Mutations in a minibinder against a Methanothrix GNAT family N-acetyltransferase

Target N-acetyltransferase: MRIRRGRPGDLPTVLALERACFPPEVAFPAETVALILAEATALVAEGGSIVGFVAGFARGGWGKVLTLEVLPEGRGRGVGRRLMVALEEELASQGAKAALLEVSAENERAVALYAGLGYGKAGLLRGYYGPGRDALLMTRRLKPPDGGSGSFSPPEGRRSGRAGPSSKPKNISTNRAI

Starting minibinder, 67 residues: MPNFFIFMGKMLKVFLKKNPNEETKEILKELEKYLEKEDPEAISKLFQKLSQENPELFQKFRKYFYF

In silico complex, binder last:
């Protein structure tokens, strides 16, 4: 399994992944997926076929994680973690000093994945997804893109615990309100 | 490397086209002018105007793209 930048030619496959991960009322339409592949930082995980997708963008020293999606057959292999690490590296190269995301407060598995990557809770957004449906705002500092210059990059000592397998249930993306 | 506000303007265009009414058509006309000129500062000011004058529409846009 490898991580690579998504391409416009990946649209049919990423759209199929989107439709497999989300019900029709939540799934991004083709035009949106095409825009993400062309204009955002978008990465795919390949293990023969595309089994995962992550996207985000950099703004004013911040990287925003837009979506993270892993097919059931890719779950339990650290695909979500590897996609997030690769996205964070790309966003840092674009000037992001920190990454941020919103995730359903009820999505315990996604919250645990992000916590294992070193994200901390930065706020509670009451009613963000509708009445009684709150979001956690989670943030993480990112390493500088040239991490060898006077900076330190210890292998294991900087994370608040180990990342487990990054399997996700078939339900809603952690960065989307449904 | 795309400019943040150009990208956000393109996302807003997708949203406005899917939610047509008299108000969104006027905003879309203005937005398309700024996108054609690749004017990220004008798009930034458009977002500021939306957040102040059309907060319900602005929140629907944010929710649509999970901002």
């Amino acid at each position: 399994m490898r991580i690579r930048r998504g391409r416009p030619g990946d649209l049919p496959t990423v759209l199929a992944l989107e439709r497999a991960c989300f019900p029709p009322e939540v799934a991004f339409p083709a035009e949106t997926v095409a825009l993400i592949l062309a204009e955002a930082t978008a990465l795919v995980a390949e293990g023969g076929s595309i089994v995962g997708f992550v996207a985000g963008f950099a703004r004013g020293g911040w990287g925003k994680v837009l979506t993270l999606e892993v097919l059931p057959e890719g779950r339990g292999r650290g695909v979500g973690r590897r996609l997030m690490v690769a996205l964070e590296e790309e966003l840092a190269s674009q000037g992001a000093k920190a990454a941020l995301l919103e995730v359903s407060a009820e999505n315990e598995r996604a919250v645990a994945l992000y916590a294992g990557l070193g994200y901390g809770k930065a706020g509670l957004l009451r009613g963000y997804y509708g009445p009684g449906r709150d979001a956690l705002l989670m943030t993480r500092r990112l390493k500088p893109p040239d991490g060898g210059s006077g900076s330190f990059s210890p292998p294991e000592g900087r994370r608040s615990g180990r990342a487990g397998p990054s399997s996700k249930p078939k339900n809603i993306s952690t960065n989307r309100a449904i | 490397m795309p400019n943040f506000f150009i990208f956000m303007g393109k996302m807003l265009k997708v949203f406005l086209k899917k939610n047509p009414n008299e108000e969104t058509k006027e905003i879309l006309k203005e937005l398309e002018k700024y996108l054609e000129k690749e004017d990220p500062e004008a798009i930034s000011k458009l977002f500021q105007k939306l957040s102040q004058e059309n907060p319900e529409l602005f929140q629907k846009f944010r929710k649509y793209f999970y901002f």

The site on the target combines a helix bearing E31, T32, L35, I36 and E39, strands bearing F57, R59, W62, K64, L66 and L100, and loop residues including F28, P29, A40 and Y128. All structures and effects described here are computed, and none is confirmed by experiment. Each step mutates the best design so far, called the template, and is compared with it. The first template is the starting design, which has no reliable placement on the target.

Step 1 introduces F5W in binder helix 1, and the predicted effect is neutral. The larger aromatic ring leaves the binder without a defined pose, and the mutation is not kept.

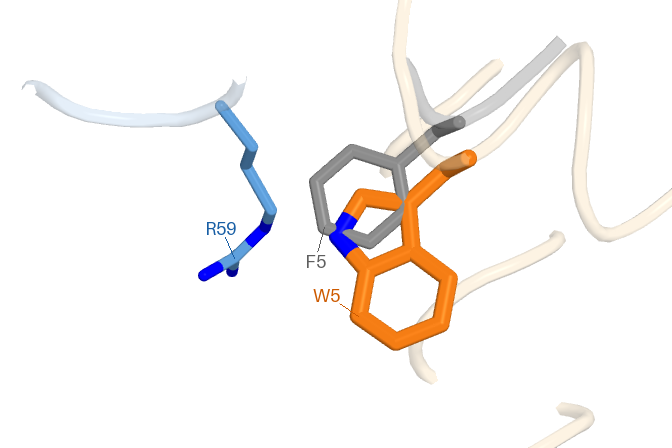
Binder mutation F5W with target R59, showing the old side chain in gray, the new one in orange and the target in blue. Throughout, dashed lines are the polar contacts of just the one model drawn; only those that persist from model to model count as bonds in the text.

In step 2, Y64Q in helix 4 performs on a par with the template in silico. Exchanging the ring for a polar amide yields no dependable interface, so the template stays.

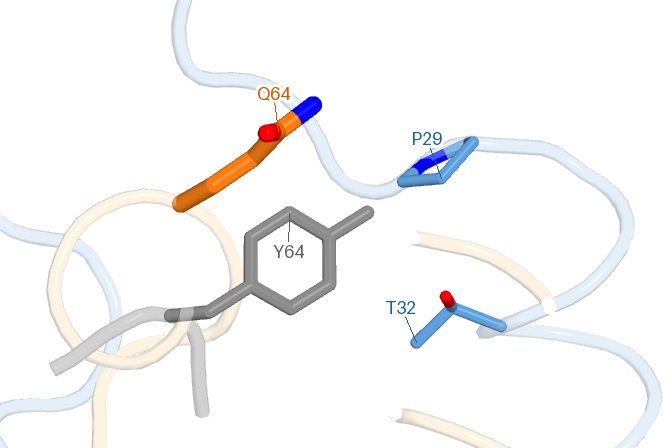
Binder mutation Y64Q with target P29 and T32.

Step 3, F7Y in helix 1, is expected to reduce affinity and is discarded. The added hydroxyl would be costly to bury without a partner, but neither design is placed well enough for contacts to explain the result.

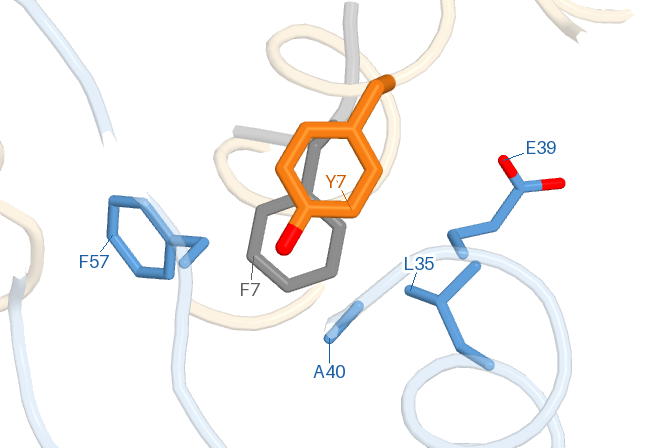
Binder mutation F7Y with target L35, E39, A40 and F57.

Step 4 pairs K63W in helix 4 with Y66Q in the C-terminal loop, and predicted affinity is essentially unchanged. Adding one aromatic residue and removing another leaves the pose unresolved, and neither mutation is retained.

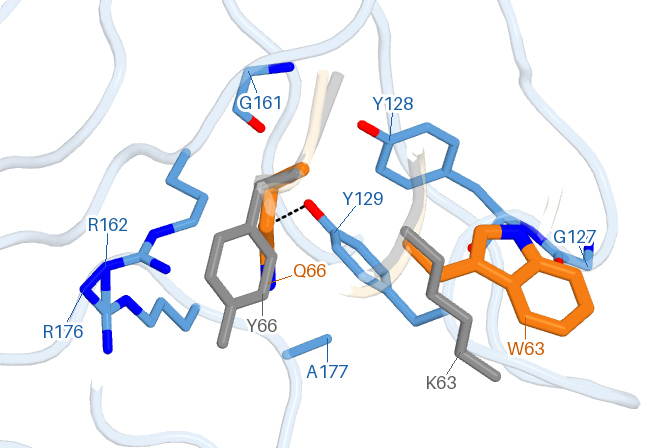
Binder mutations K63W and Y66Q with target residues including Y128, Y129, R162 and R176.

Step 5 combines K18R, F58Y, R62A and Y66M, and the variant outperforms the template in silico. A defined pose now appears. R18 in helix 1 rests against target P29, while the flexible M66 lies against target K64, E102 and Y128. In helix 4, A62 only grazes target Y128, and Y58 makes no consistent contact. R18 and M66 are plausible contributors, but no mutation is isolated, and all four are carried forward.

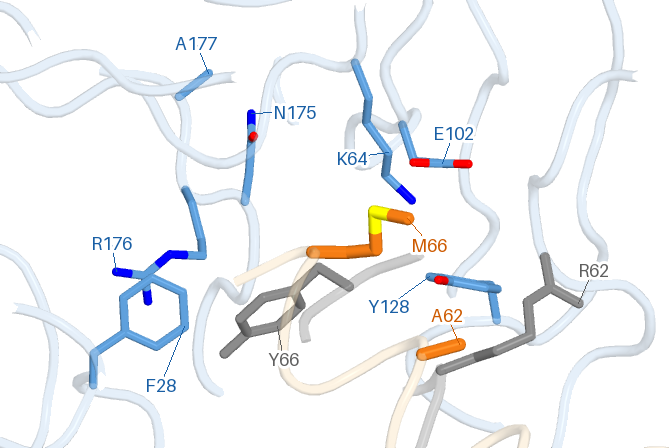
Binder mutations Y66M and R62A with target residues including F28, K64, E102 and Y128.

For step 6, comprising P2K, I6L, M8I and M66Y, the predicted effect is neutral. Position 2 leaves target E39, position 8 gives up a faint contact with target F57, and position 66 loses its partners. Position 6 stays off the interface. The binder shifts, separating M11 from target T32 and L35, and F65 from target L66. A new hydrogen bond between the backbones of binder M1 and target A58 may offset these losses. The template is unchanged.

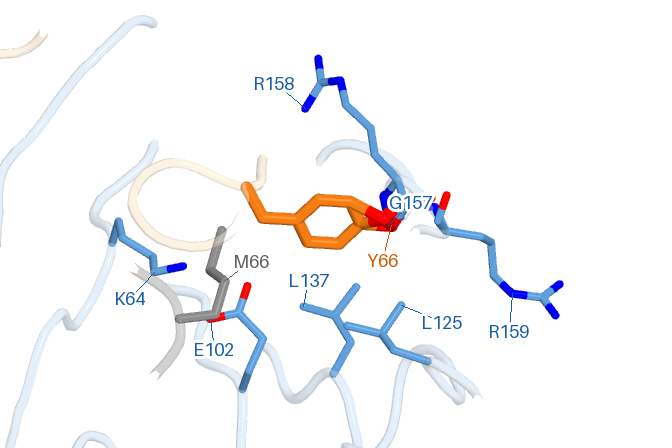
Binder mutation M66Y, with the old binder superposed on the new pose, beside target residues including K64, E102 and R158.

Step 7 makes M11Q and M66V, and the predicted effect is strongly negative. In the template, M11 sits against target T32, L35 and I36, whereas the variant can no longer be placed reliably. Glutamine probably suits that largely nonpolar patch poorly, and the short, branched valine may not reach the surface covered by M66. Either could be responsible, and both are dropped.

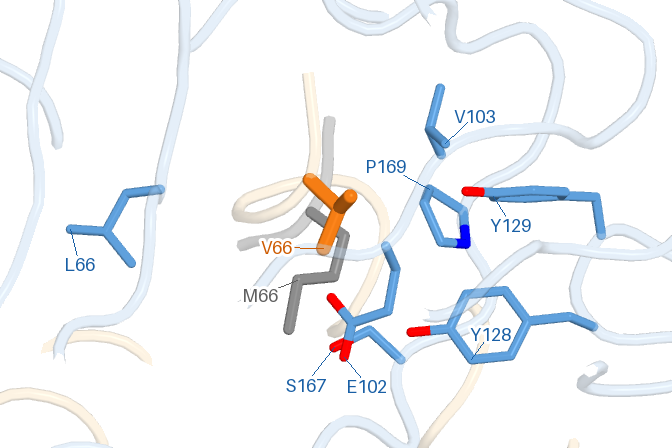
Binder mutation M66V with target residues including L66, E102, Y128 and Y129.

With F5Y, K10R, K63E and F67N, step 8 underperforms by a wide margin in silico. The pose again becomes uncertain. Template K10 lies along target L35 and forms a salt bridge with target E39, and arginine keeps that charge but alters its geometry. K63E reverses a charge at the edge of target Y128 and Y129. F5 only brushes target R59, and F67 has no stable partner. The cause cannot be assigned to one mutation, and the set is rejected.

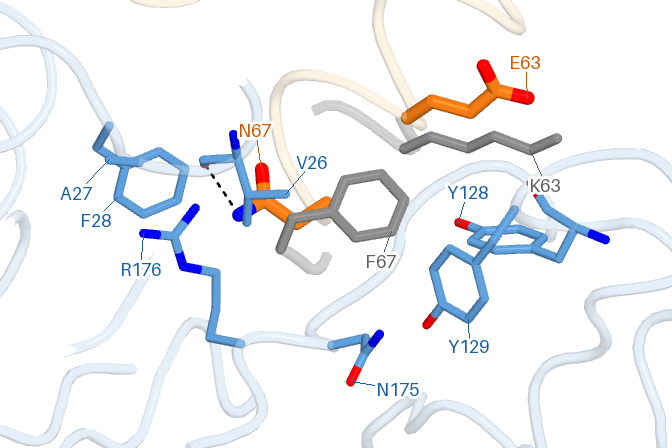
Binder mutations F67N and K63E with target residues including F28, Y128, Y129 and N175.

Step 9, the single mutation P2F in the N-terminal loop, is expected to enhance affinity. Proline contacts only target E39, while phenylalanine also reaches target A40 and F57, spanning the helix end and the nearby strand. The pose adjusts, bringing binder F5 against target R59 and binder F7 against target I36 and L66. The ring thus appears both to add nonpolar packing and to seat helix 1 more fully. F2 joins the template.

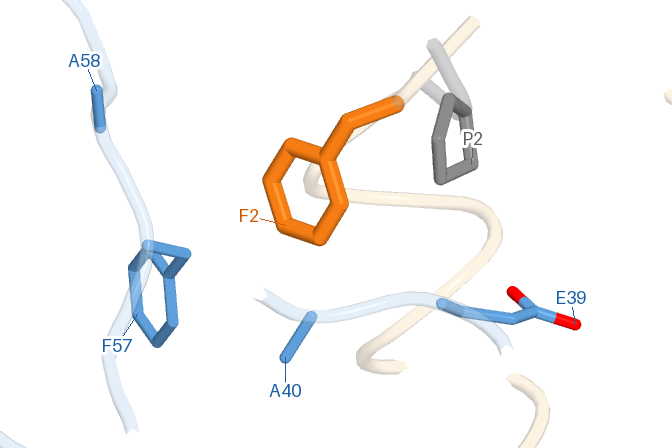
Binder mutation P2F with target E39, A40, F57 and A58.

In step 10, F2Y, F5I, A62L and Y64N together are expected to reduce affinity sharply. No trustworthy pose remains. The mutations remove the rings that lay against target R59 (from F5) and target F28 and P29 (from Y64), add a hydroxyl near target F57, and add bulk beside target Y128. Lost aromatic packing is one possible cause, though the effects are not separable. None is kept.

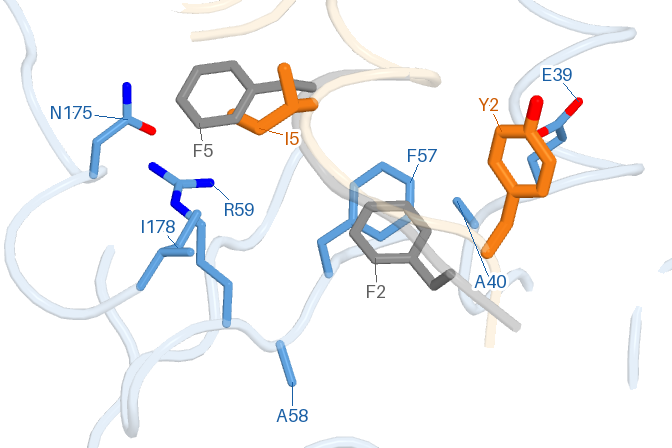
Binder mutations F2Y and F5I with target residues including E39, A40, F57 and R59.

Step 11 introduces F2N and F4G, with a negative predicted effect. N2 disengages from target E39, A40 and F57. F4 had covered target F57 and R59, but glycine merely skims F57 and A58. The binder moves, and its Y64 parts from target P29. The result suggests that this region rewards large nonpolar side chains, and both phenylalanines stay.

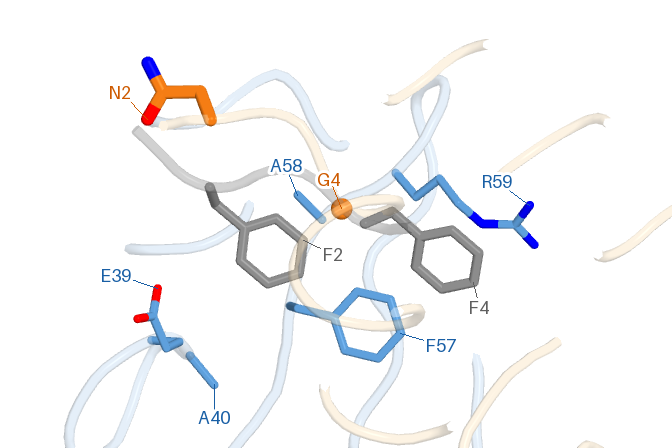
Binder mutations F2N and F4G with target E39, A40, F57, A58 and R59.

Step 12 places F4Q, F5D, F7N and V14Y in helix 1 and severely underperforms in silico. The binder loses its defined placement. Template F7 nestles among target L35, I36, E39, A40, F57 and L66, with F4 and F5 over the adjoining strand. Polar replacements probably dismantle this hydrophobic face, while tyrosine may crowd the spot where V14 meets target E31. The variant is discarded.

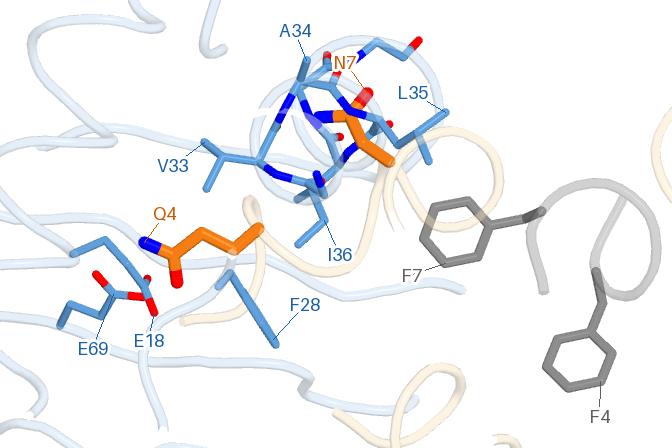
Binder mutations F7N and F4Q, superposed on the earlier pose, with target residues including F28, T32, L35 and I36.

For step 13, M11L with Y64Q, the predicted effect is positive. L11 keeps target L35 but loses T32. Q64 trades the tyrosine's packing against target F28 and P29 for glancing contacts with target F28, L66, R162 and A163. The benefit may therefore arise elsewhere, as the pose shifts to bring binder M8 onto target F57 and binder F67 onto target R59 and W62. Y64Q alone was neutral in step 2, but that design lacked a defined pose, so neither mutation can be credited here. Both are carried forward.

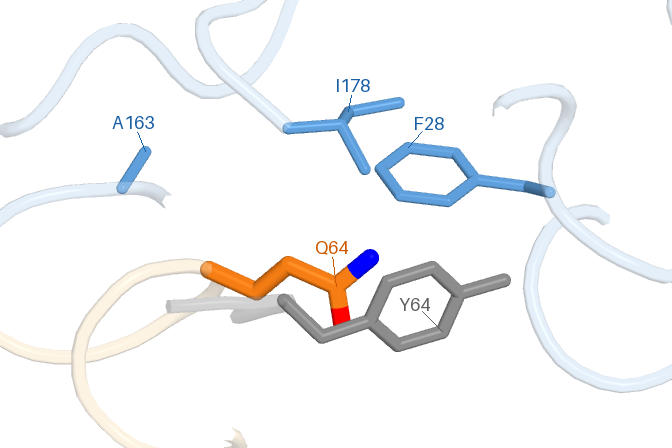
Binder mutation Y64Q, with the old binder superposed on the new pose, beside target F28, A163 and I178.

Step 14 repeats F5W, which outperforms the template in silico and is kept. Tryptophan touches target R59 more lightly than phenylalanine did, so the contacts do not explain the gain. The contrast with step 1 suggests that a mutation's value depends on the rest of the design.

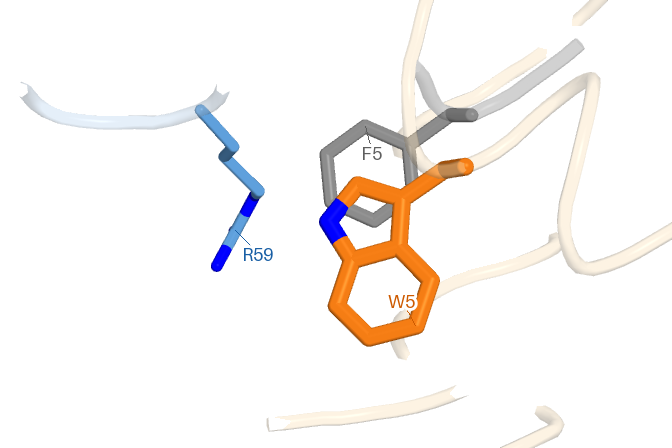
Binder mutation F5W with target R59.

Step 15, Q64F, is expected to reduce affinity. The light contacts of glutamine with target F28, L66 and N175 give way to packing against target R176, and binder M66 loses its backbone hydrogen bond to target K64. The new contact may come at the cost of unsettling the binder's C-terminal loop. Q64 is retained.

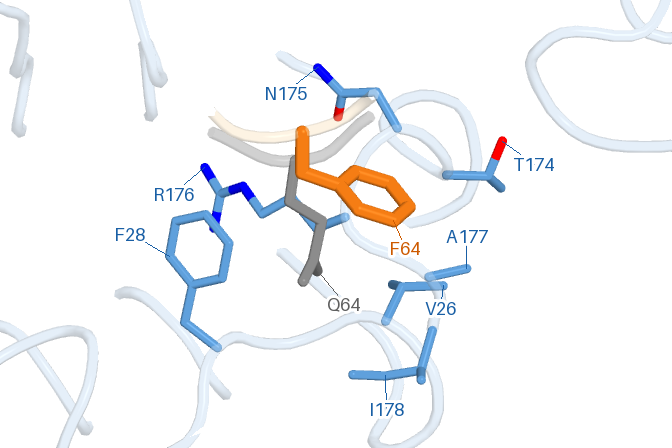
Binder mutation Q64F with target residues including F28, N175 and R176.

The best design overall comes from step 14: MFNFWIFMGKLLKVFLKRNPNEETKEILKELEKYLEKEDPEAISKLFQKLSQENPELYQKFAKQFMF

It carries P2F, F5W, M11L, K18R, F58Y, R62A, Y64Q and Y66M, far outperforms the starting design in silico, and has a confidently predicted interface.

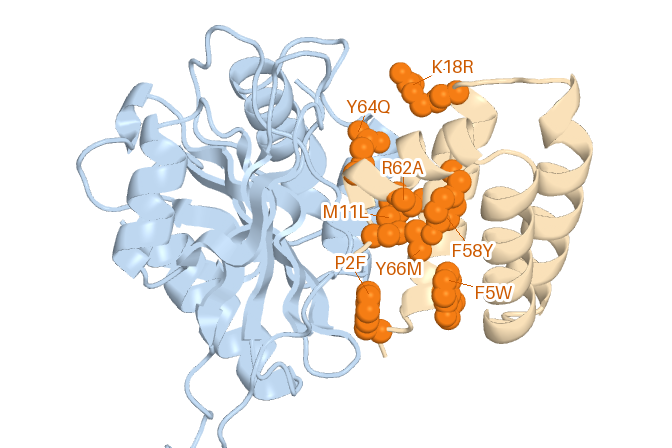
The final complex, with the target in pale blue, the binder in pale orange and side chains that differ from the start as orange spheres.

The predictions favor a hydrophobic face that spans the target's helix and strands. Binder F2, F4, F7 and M8 gather around target F57, with F7 also reaching target L35, I36 and L66. Phenylalanine at position 2 has the most direct support. Further along helix 1, the model pairs a lysine at 10 with target E39, a nonpolar residue at 11 with target L35, a compact valine at 14 with target E31, and arginine at 18 with target P29. Tryptophan is favored at position 5 in this background, for reasons the contacts leave open.

At the binder's other end, aromatic F65 meets target F28 and T32, and F67 lies among target F57, R59, W62, K64 and L100. Hydrogen bonds link binder K63 to target Y128 and the M66 backbone to target K64. The predictions disfavor phenylalanine in place of Q64 and, in the starting design, tyrosine at 7. They also disfavor polar or very small residues on the hydrophobic face, and variants bearing M66V, K63E or F67N, although that evidence comes only from combined mutations.